The target was Topoisomerase I damage affected protein 2 from Ogataea, or possibly one domain of it. Its site comprised an exposed β-strand, a helix beside it, and the neighbouring sheet face and loops.

Target sequence: MSALEVDLLNGDKLPVTKTELADQLDTLFKGDVSEYVENVLAKLTQTSSKYKYVVNAHLIDSKEADCGIQSFFGAAWNSSTDGTATLKKELDNGWLVVTIVFLRRE

Starting minibinder, 70 residues: MRRIKVTSVIGANLDDDPDDPEIELYNSVTVYIDADDSKEEIEKAIKDLNEARSAFINAIVERLREEDKQ

Computed backbone of the complex, before any changes:
């Protein structure tokens, strides 16, 4: 059973809710992290063309390293329009940790 | 020897036509961590990786903001 955690920064400014994002991304990982990143970006672009997206995914092949992975982005973005999402998904034999930066187009 | 493998991929969508979106994968790295290290050392290795990747992401964000023209 996969556990999925989603945490948003500036969530009320983003084009998706926490639940929508969790639903959209929960099934996209098929075993290859590069394909996953491509699929996430494609899905996000289809969701809203008003944002640019940066996605970082870590695939960790052991559950022994299930702590300490948190993504935090600095002040390079506009705090009034931009945000982040951090997703941590438990896999059968590891973790998938994803950070998404939502950059509102100007 | 027990190793923890971390594969890290970063990608972004370019400033593109919504009808033909362009996605770029910027960087893919693999890191191996000694699974026999202490929990604290394993956590630090992953934290250090995440911080390095975050610095790379911040550089991408800065570039994308310049392209979007303030």
């Amino acid at each position: 059973m996969s556990a999925l955690e989603v945490d948003l920064l500036n969530g009320d400014k983003l084009p998706v809710t926490k639940t929508e994002l969790a639903d959209q991304l929960d099934t996209l990982f098929k075993g290859d992290v590069s394909e996953y990143v491509e699929n996430v970006l494609a899905k996000l672009t289809q969701t809203s063309s008003k944002y640019k997206y940066v996605v970082n995914a870590h695939l960790i092949d052991s559950k022994e390293a299930d702590c300490g992975i948190q993504s935090f982005f600095g002040a390079a973005w506009n705090s009034s329009t931009d945000g982040t999402a951090t997703l941590k998904k438990e896999l059968d034999n590891g973790w998938l940790v994803v950070t998404i930066v939502f950059l509102r187009r100007e | 020897m027990r190793r923890i493998k971390v594969t890290s991929v970063i990608g972004a969508n370019l400033d593109d036509d919504p009808d033909d979106p362009e996605i770029e994968l910027y960087n893919s790295v693999t890191v191996y961590i000694d699974a026999d290290d202490s929990k604290e050392e394993i956590e630090k290795a992953i934290k250090d990786l995440n911080e390095a990747r975050s610095a790379f992401i911040n550089a991408i964000v800065e570039r994308l903001r310049e392209e979007d023209k303030q």

The binder's first strand paired with the target backbone from Tyr53 to Asp61. Its second strand lay against the target helix, and its own helix crossed the target sheet. All structures and binding outcomes here were computed predictions, and none was measured.

## Round 1

Ser8Tyr+Pro18His+Asp68Asn altered the binder's first strand, a loop and the helix. Ser8 had hydrogen-bonded to target Asn56 and His58, Pro18 had grazed target Ser49, and Asp68 had lain near target Lys52 and Arg104 to Glu106. The predicted binding call was a large loss, and the starting design was kept.

Tyr8 touched target His58 but made neither hydrogen bond, a plausible cause of the drop. His18 and Asn68 contacted target Ser49 and Lys52, respectively.

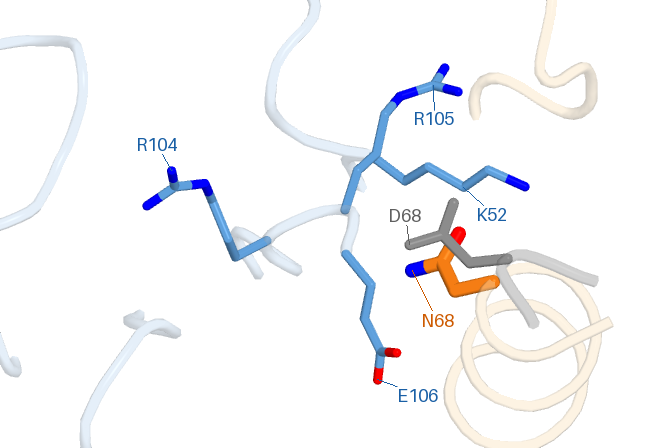
Asp68Asn, with the old side chain gray, the new one orange, and target Lys52, Arg104, Arg105 and Glu106 blue. Here and below, any dashes link polar atoms that lie close in one sampled model; the description keeps to bonds found in a majority of the models.

## Round 2

Asn13Thr changed a first-strand residue that had touched target Lys52 and Tyr53. Predicted binding was steady, and the change was not kept.

Thr13 traded target Lys52 for Thr45 but preserved the hydrogen bonds to the target Tyr53 backbone, which probably made the swap neutral.

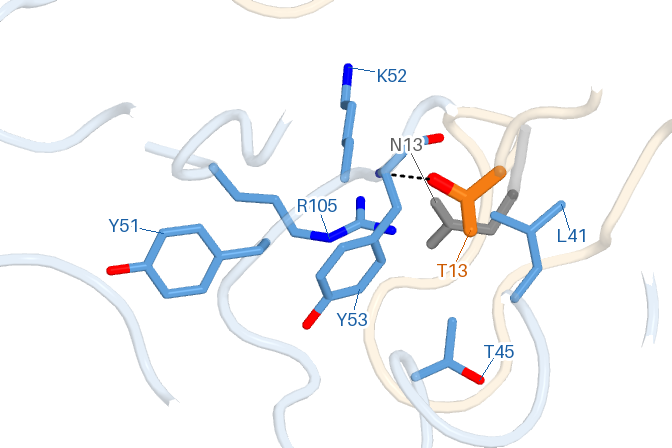
Asn13Thr with target Thr45, Lys52 and Tyr53.

## Round 3

Ile10Ala+Ile23Tyr+Leu49Phe altered both strands and the helix. Ile10 had contacted target Asn56, Ile23 had rested on target Leu41 and Ala42, and Leu49 had brushed target His58. With these changes introduced, binding was predicted to weaken, so they were dropped.

All three kept their partners, with Phe49 engaging target His58 more fully. The contacts did not explain the loss.

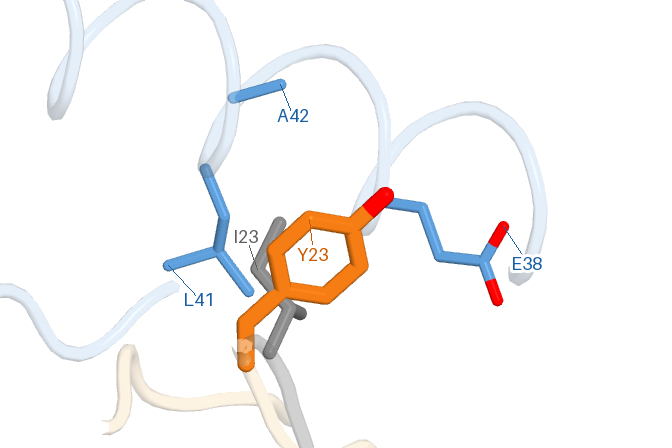
Ile23Tyr with target Glu38, Leu41 and Ala42.

## Round 4

In Val9Thr+Asp16Ser+Leu64Val, strand residue Val9 had sat against target Val33, Ser34 and Val37, and helix residue Leu64 against target Lys52 and Leu103. Loop residue Asp16 had lacked a stable partner. Put simply, the variant was predicted to stick just as before, and it was set aside.

Thr9 retained target Val37 and backbone pairing with Ala57, while Val64 retained target Leu103. New hydrogen bonds elsewhere, to target Thr45 and Ser34, may have offset the lost contacts.

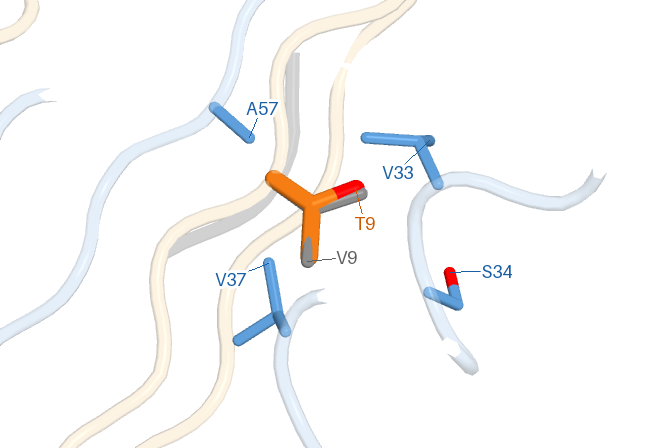
Val9Thr with target Val33, Ser34, Val37 and Ala57.

## Round 5

Leu14Met+Leu49Ala+Ile57Phe was built from the best design so far. Loop residue Leu14 had grazed target Arg105. On the binder helix, Leu49 had brushed target His58, and Ile57 had contacted target Val54, Asn56 and Phe73. The variant was modelled as the weaker binder and discarded.

Phe57 additionally reached target Val101, but Met14 and Ala49 made no lasting contact. Binder Ser8 and Val9 lost hydrogen bonds to target Asn56, so the larger ring may have disturbed the adjacent strand.

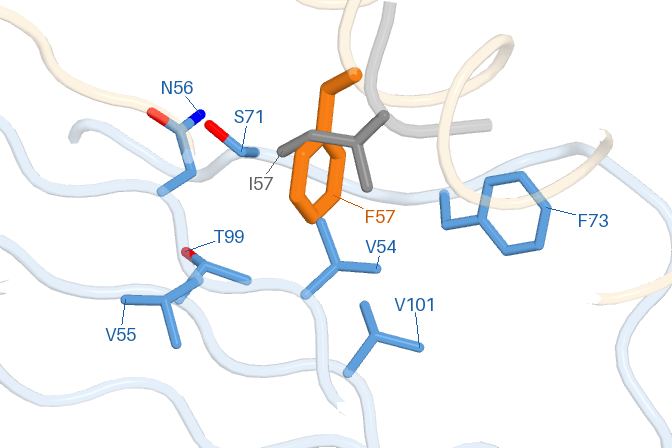
Ile57Phe with target Val54, Asn56, Phe73 and Val101.

## Round 6

Val9Gln+Ala12Trp+Glu43Leu revisited Val9, beside target Val33, Ser34 and Val37. Ala12, on the same strand, had touched target Val54, and helix residue Glu43 had touched target Cys67. Per the model, binding moved neither up nor down, and the starting design stayed.

Gln9 hydrogen-bonded to target Ser34, Trp12 remained on target Val54, and Leu43 added target Ala65. The larger strand residues were probably tolerated because backbone pairing survived.

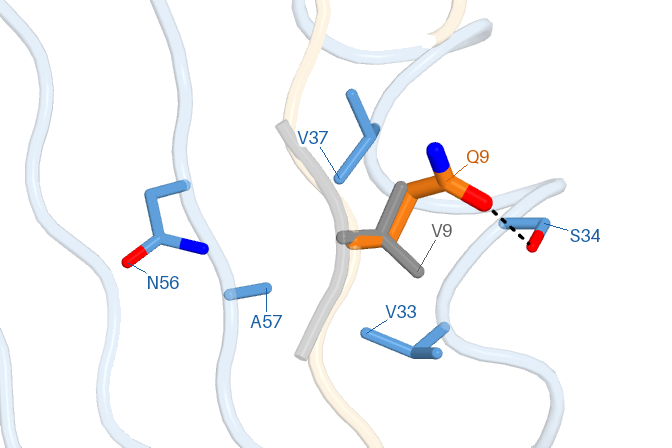
Val9Gln with target Val33, Ser34, Val37 and Ala57.

## Round 7

Pro18Glu+Ala35Val+Ile60Leu replaced two loop residues and a helix residue that had only skimmed target Ser49, Glu64 and Val54, respectively. The computed binding call was a loss, and nothing was kept.

Leu60 settled against target Val54, while Glu18 and Val35 had no stable partners. These small shifts offered no clear explanation.

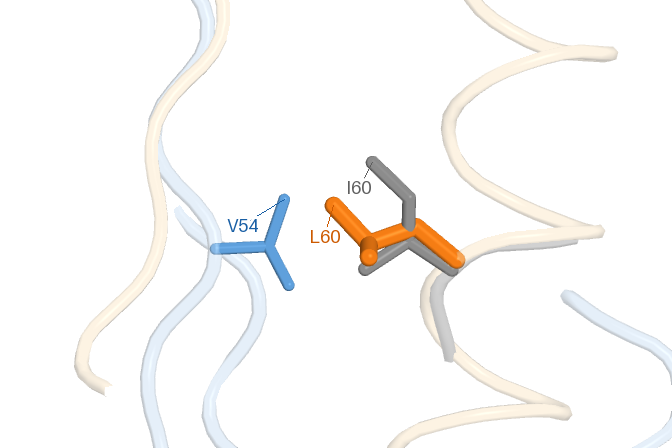
Binder Ile60Leu with target Val54.

## Round 8

Asn13Thr+Leu25Ile+Asn50Met spanned both strands and the helix. Asn13 had touched target Lys52 and Tyr53, Leu25 had contacted target Ser34, Val37 and Glu38, and Asn50 had just reached target His58 and Gln70. Predicted binding was higher, and this became the best design so far.

Met50 lay against target His58, Cys67 and Val97, Ile25 kept target Val37 and Glu38, and Thr13 behaved as before. Binder Asn58 and Arg65 gained hydrogen bonds to the target backbone at Ala75 and Ala76. Since Asn13Thr alone had been neutral, flexible, nonpolar methionine filling a largely hydrophobic patch was a likely contributor, though its effect was not separated from Leu25Ile.

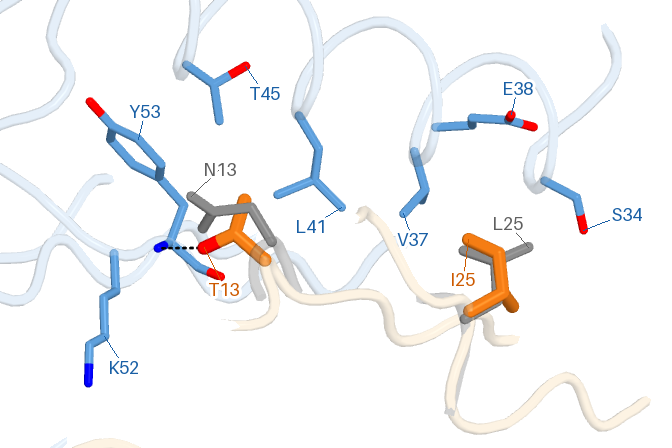
Asn13Thr+Leu25Ile with target Val37, Glu38, Thr45 and Tyr53.

## Round 9

Ile46Leu changed a helix residue that had rested on target Ile60. With it introduced, binding was expected to stay about the same, and Ile46 was retained.

Leu46 added target Ala65 and Cys67, while binder Asn58 lost its hydrogen bond to target Ala75. Either hydrophobic isomer seemed to suit this spot.

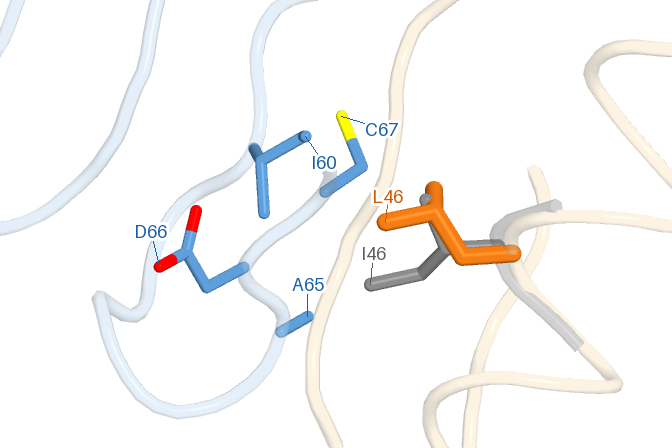
Ile46Leu with target Ile60, Ala65 and Cys67.

## Round 10

Ile46Glu+Met50Lys+Glu67Gln lay wholly in the helix. Ile46 had contacted target Ile60, Met50 had covered target His58, Cys67 and Val97, and Glu67 had grazed target Lys52. Put simply, the variant was predicted to stick less tightly, and it was dropped.

Glu46 left target Ile60 and sat near the like charge of target Asp66. Lys50 abandoned methionine's patch, and Gln67 hydrogen-bonded to target Lys52. Putting charges at two hydrophobic contacts was the likely cost.

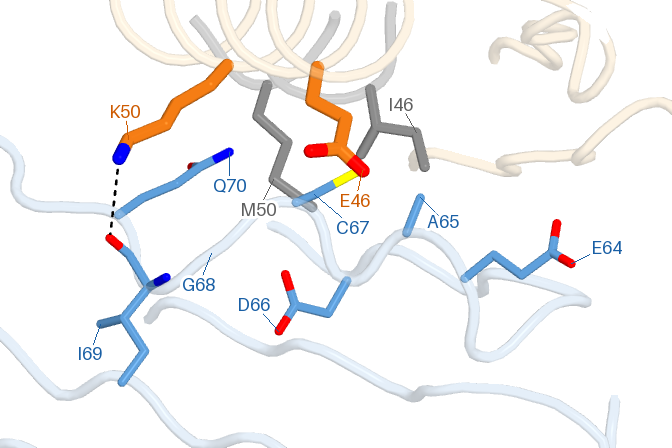
Ile46Glu+Met50Lys with target Ala65, Asp66, Cys67, Ile69 and Gln70.

## Round 11

Asn58Leu was built from the best design so far, where this helix residue had touched target Phe72 and hydrogen-bonded to the target Ala75 backbone. It was modelled as neither stronger nor weaker and was not kept.

Leu58 contacted target Trp77 instead, perhaps making up for the hydrogen bond with nonpolar contact.

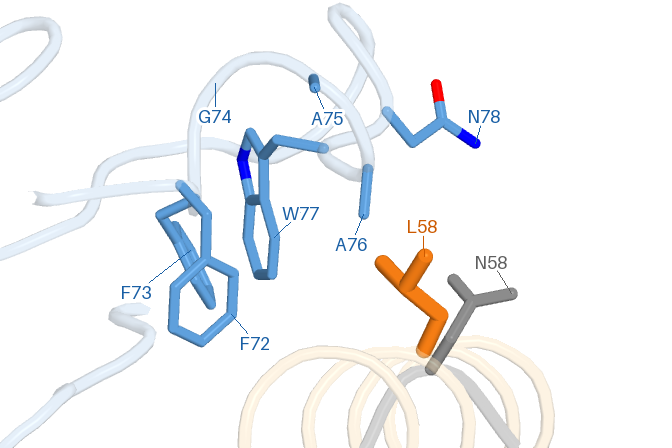
Asn58Leu with target Phe72, Ala75 and Trp77.

## Round 12

In Pro21Lys+Glu67Gln+Asp68Arg, loop residue Pro21 had touched target Thr45. At the helix end, Glu67 had grazed target Lys52, while Asp68 had formed a salt bridge with it and a hydrogen bond to the target Glu106 backbone. Per the model, binding moved downward, and the changes were discarded.

Lys21 kept target Thr45, Gln67 hydrogen-bonded to target Lys52, and Arg68 bridged to target Asp82. Removing both acids near that lysine may have outweighed the new pairings.

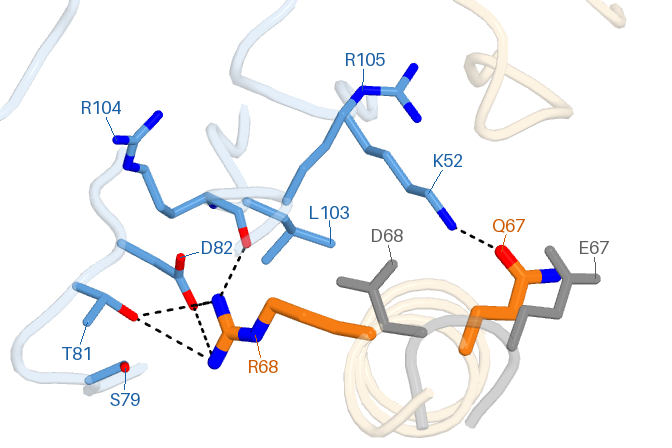
Glu67Gln+Asp68Arg with target Lys52, Asp82, Arg104 and Arg105.

## Round 13

Pro18Asp+Glu62Tyr+Leu64Asp altered a loop contact with target Arg105, a helix contact with target Ala76, and the helix leucine lying on target Lys52 and Leu103. The predicted binding call was a loss, and none was kept.

Asp64 formed a salt bridge with target Lys52 but left Leu103. Asp18 lost contact, and Tyr62 only skimmed target Ala76. A charge pair may have been a poor substitute for hydrophobic packing.

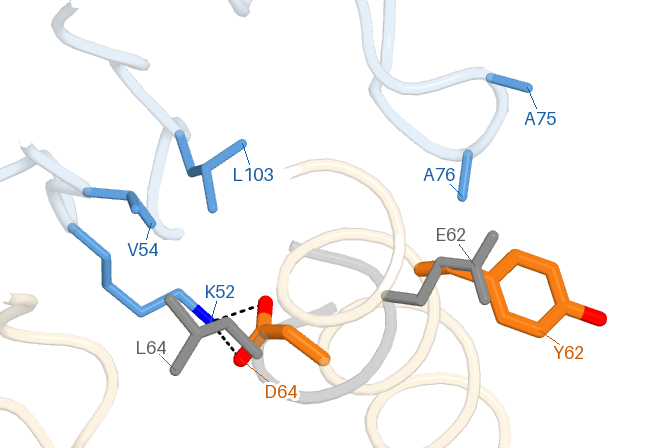
Glu62Tyr+Leu64Asp with target Lys52, Ala76 and Leu103.

## Round 14

Ala12Leu+Pro18Thr+Leu64Val changed the strand contact with target Val54, the loop contact with target Arg105, and the helix contact with target Lys52 and Leu103. Predicted binding was steady, and the variant was set aside.

Leu12 kept target Val54, and Thr18 brushed target Arg105. Unlike aspartate, Val64 held on to target Leu103, suggesting that this nonpolar contact mattered most at that position.

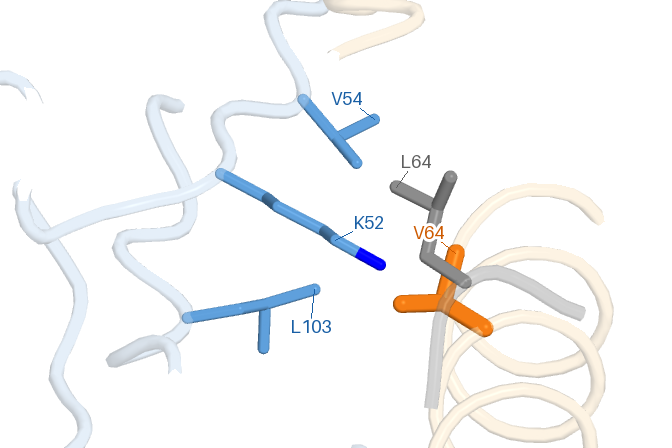
Leu64Val with target Lys52, Val54 and Leu103.

## Round 15

In Asp15Leu+Lys39Asp+Ile46Val, loop residue Asp15 had formed salt bridges with target Lys52 and Arg105. Helix residues Lys39 and Ile46 had grazed target Glu64 and rested on target Ile60, respectively. With these introduced, binding was predicted to weaken, so they were dropped.

Leu15 made only a backbone hydrogen bond to target Arg105, Asp39 stayed near acidic target Glu64, and Val46 touched target Ile60 and Cys67. Poorer charge matching was a plausible cause.

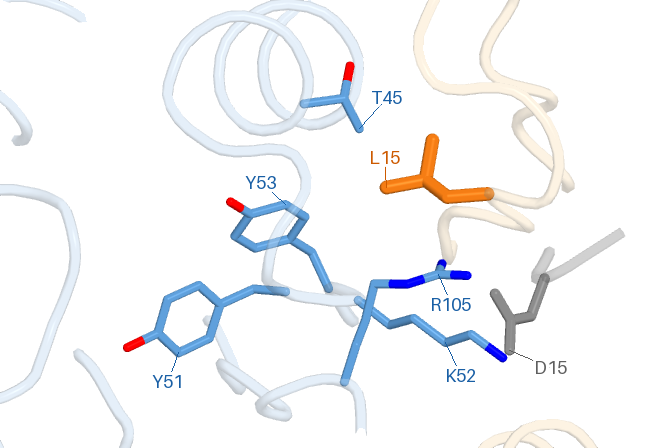
Asp15Leu with target Lys52 and Arg105.

## Round 16

Ile4Val shortened a first-strand residue that had contacted target Ser62. Put simply, the binder was predicted to stick less tightly, and Ile4 stayed.

Val4 still touched target Ser62, so the contacts did not reveal why the missing carbon mattered.

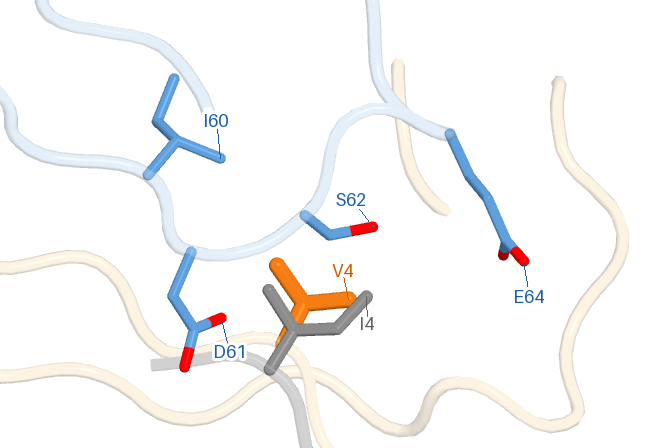
Ile4Val with target Ile60, Asp61, Ser62 and Glu64.

## Round 17

Tyr26Leu was built from the best design so far, at a second-strand position with no persistent target contact. It was modelled as the stronger binder and was kept.

Leu26 had no stable target partner either. Binder Thr13 lost its packing against target Thr45 and Tyr53, and binder Asp15 its salt bridge to target Arg105. The contacts did not explain the gain, which may have arisen within the binder's own fold.

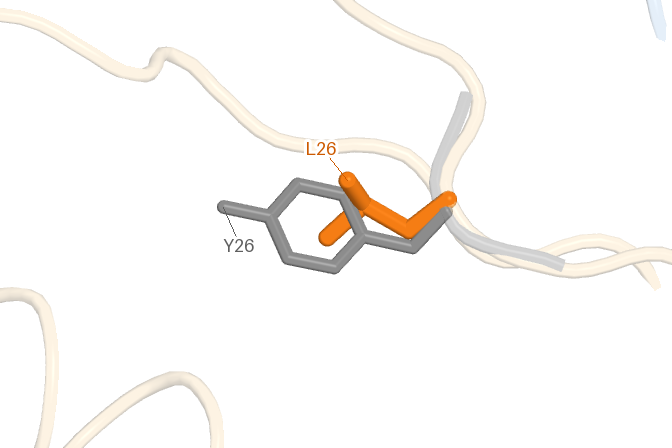
Tyr26Leu, with no target residue close enough to be drawn.

## Final design

The overall best carried Asn13Thr+Leu25Ile+Tyr26Leu+Asn50Met. Its predicted binding was far better than the starting design's, and its interface was modelled with confidence.

Final sequence: MRRIKVTSVIGATLDDDPDDPEIEILNSVTVYIDADDSKEEIEKAIKDLMEARSAFINAIVERLREEDKQ

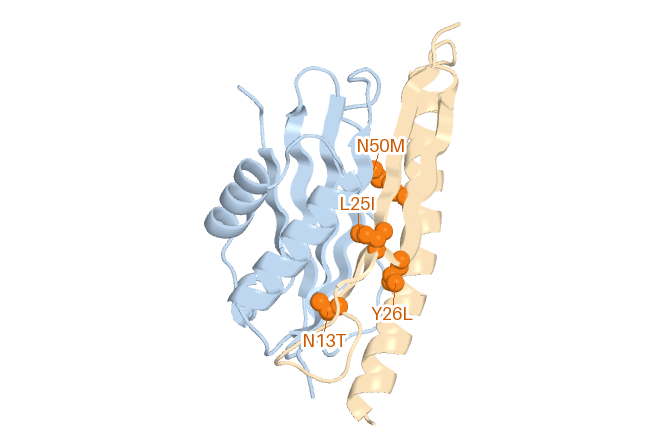
The final complex, with the target pale blue, the binder pale orange, and side chains that differ from the start as orange spheres.

## What the target wanted from a binder

The predictions favored a binder strand paired with target Tyr53 to Asp61, with isoleucine at position 4 and a small hydrogen-bonding serine at 8, facing target Asn56 and His58. Binder positions 9, 12 and 13 tolerated substitution while that pairing held. On the second strand, aliphatic residues at 23 and 25 met the target helix, and leucine was preferred to tyrosine at 26, off the interface.

Along the binder helix, the predictions favored nonpolar side chains: isoleucine or leucine at 46 against target Ile60, methionine at 50 against target His58 and Val97, isoleucine at 57 over target Val54, and leucine or valine at 64 against target Leu103. Acids at binder positions 15, 67 and 68 appeared to suit the basic region around target Lys52.

Designs were disfavored when they put charges at binder positions 46, 50 or 64, removed those acids, or placed aromatic rings at 8, 23, 49 or 57. Those changes were all tried in combinations, so their individual costs remained inferences.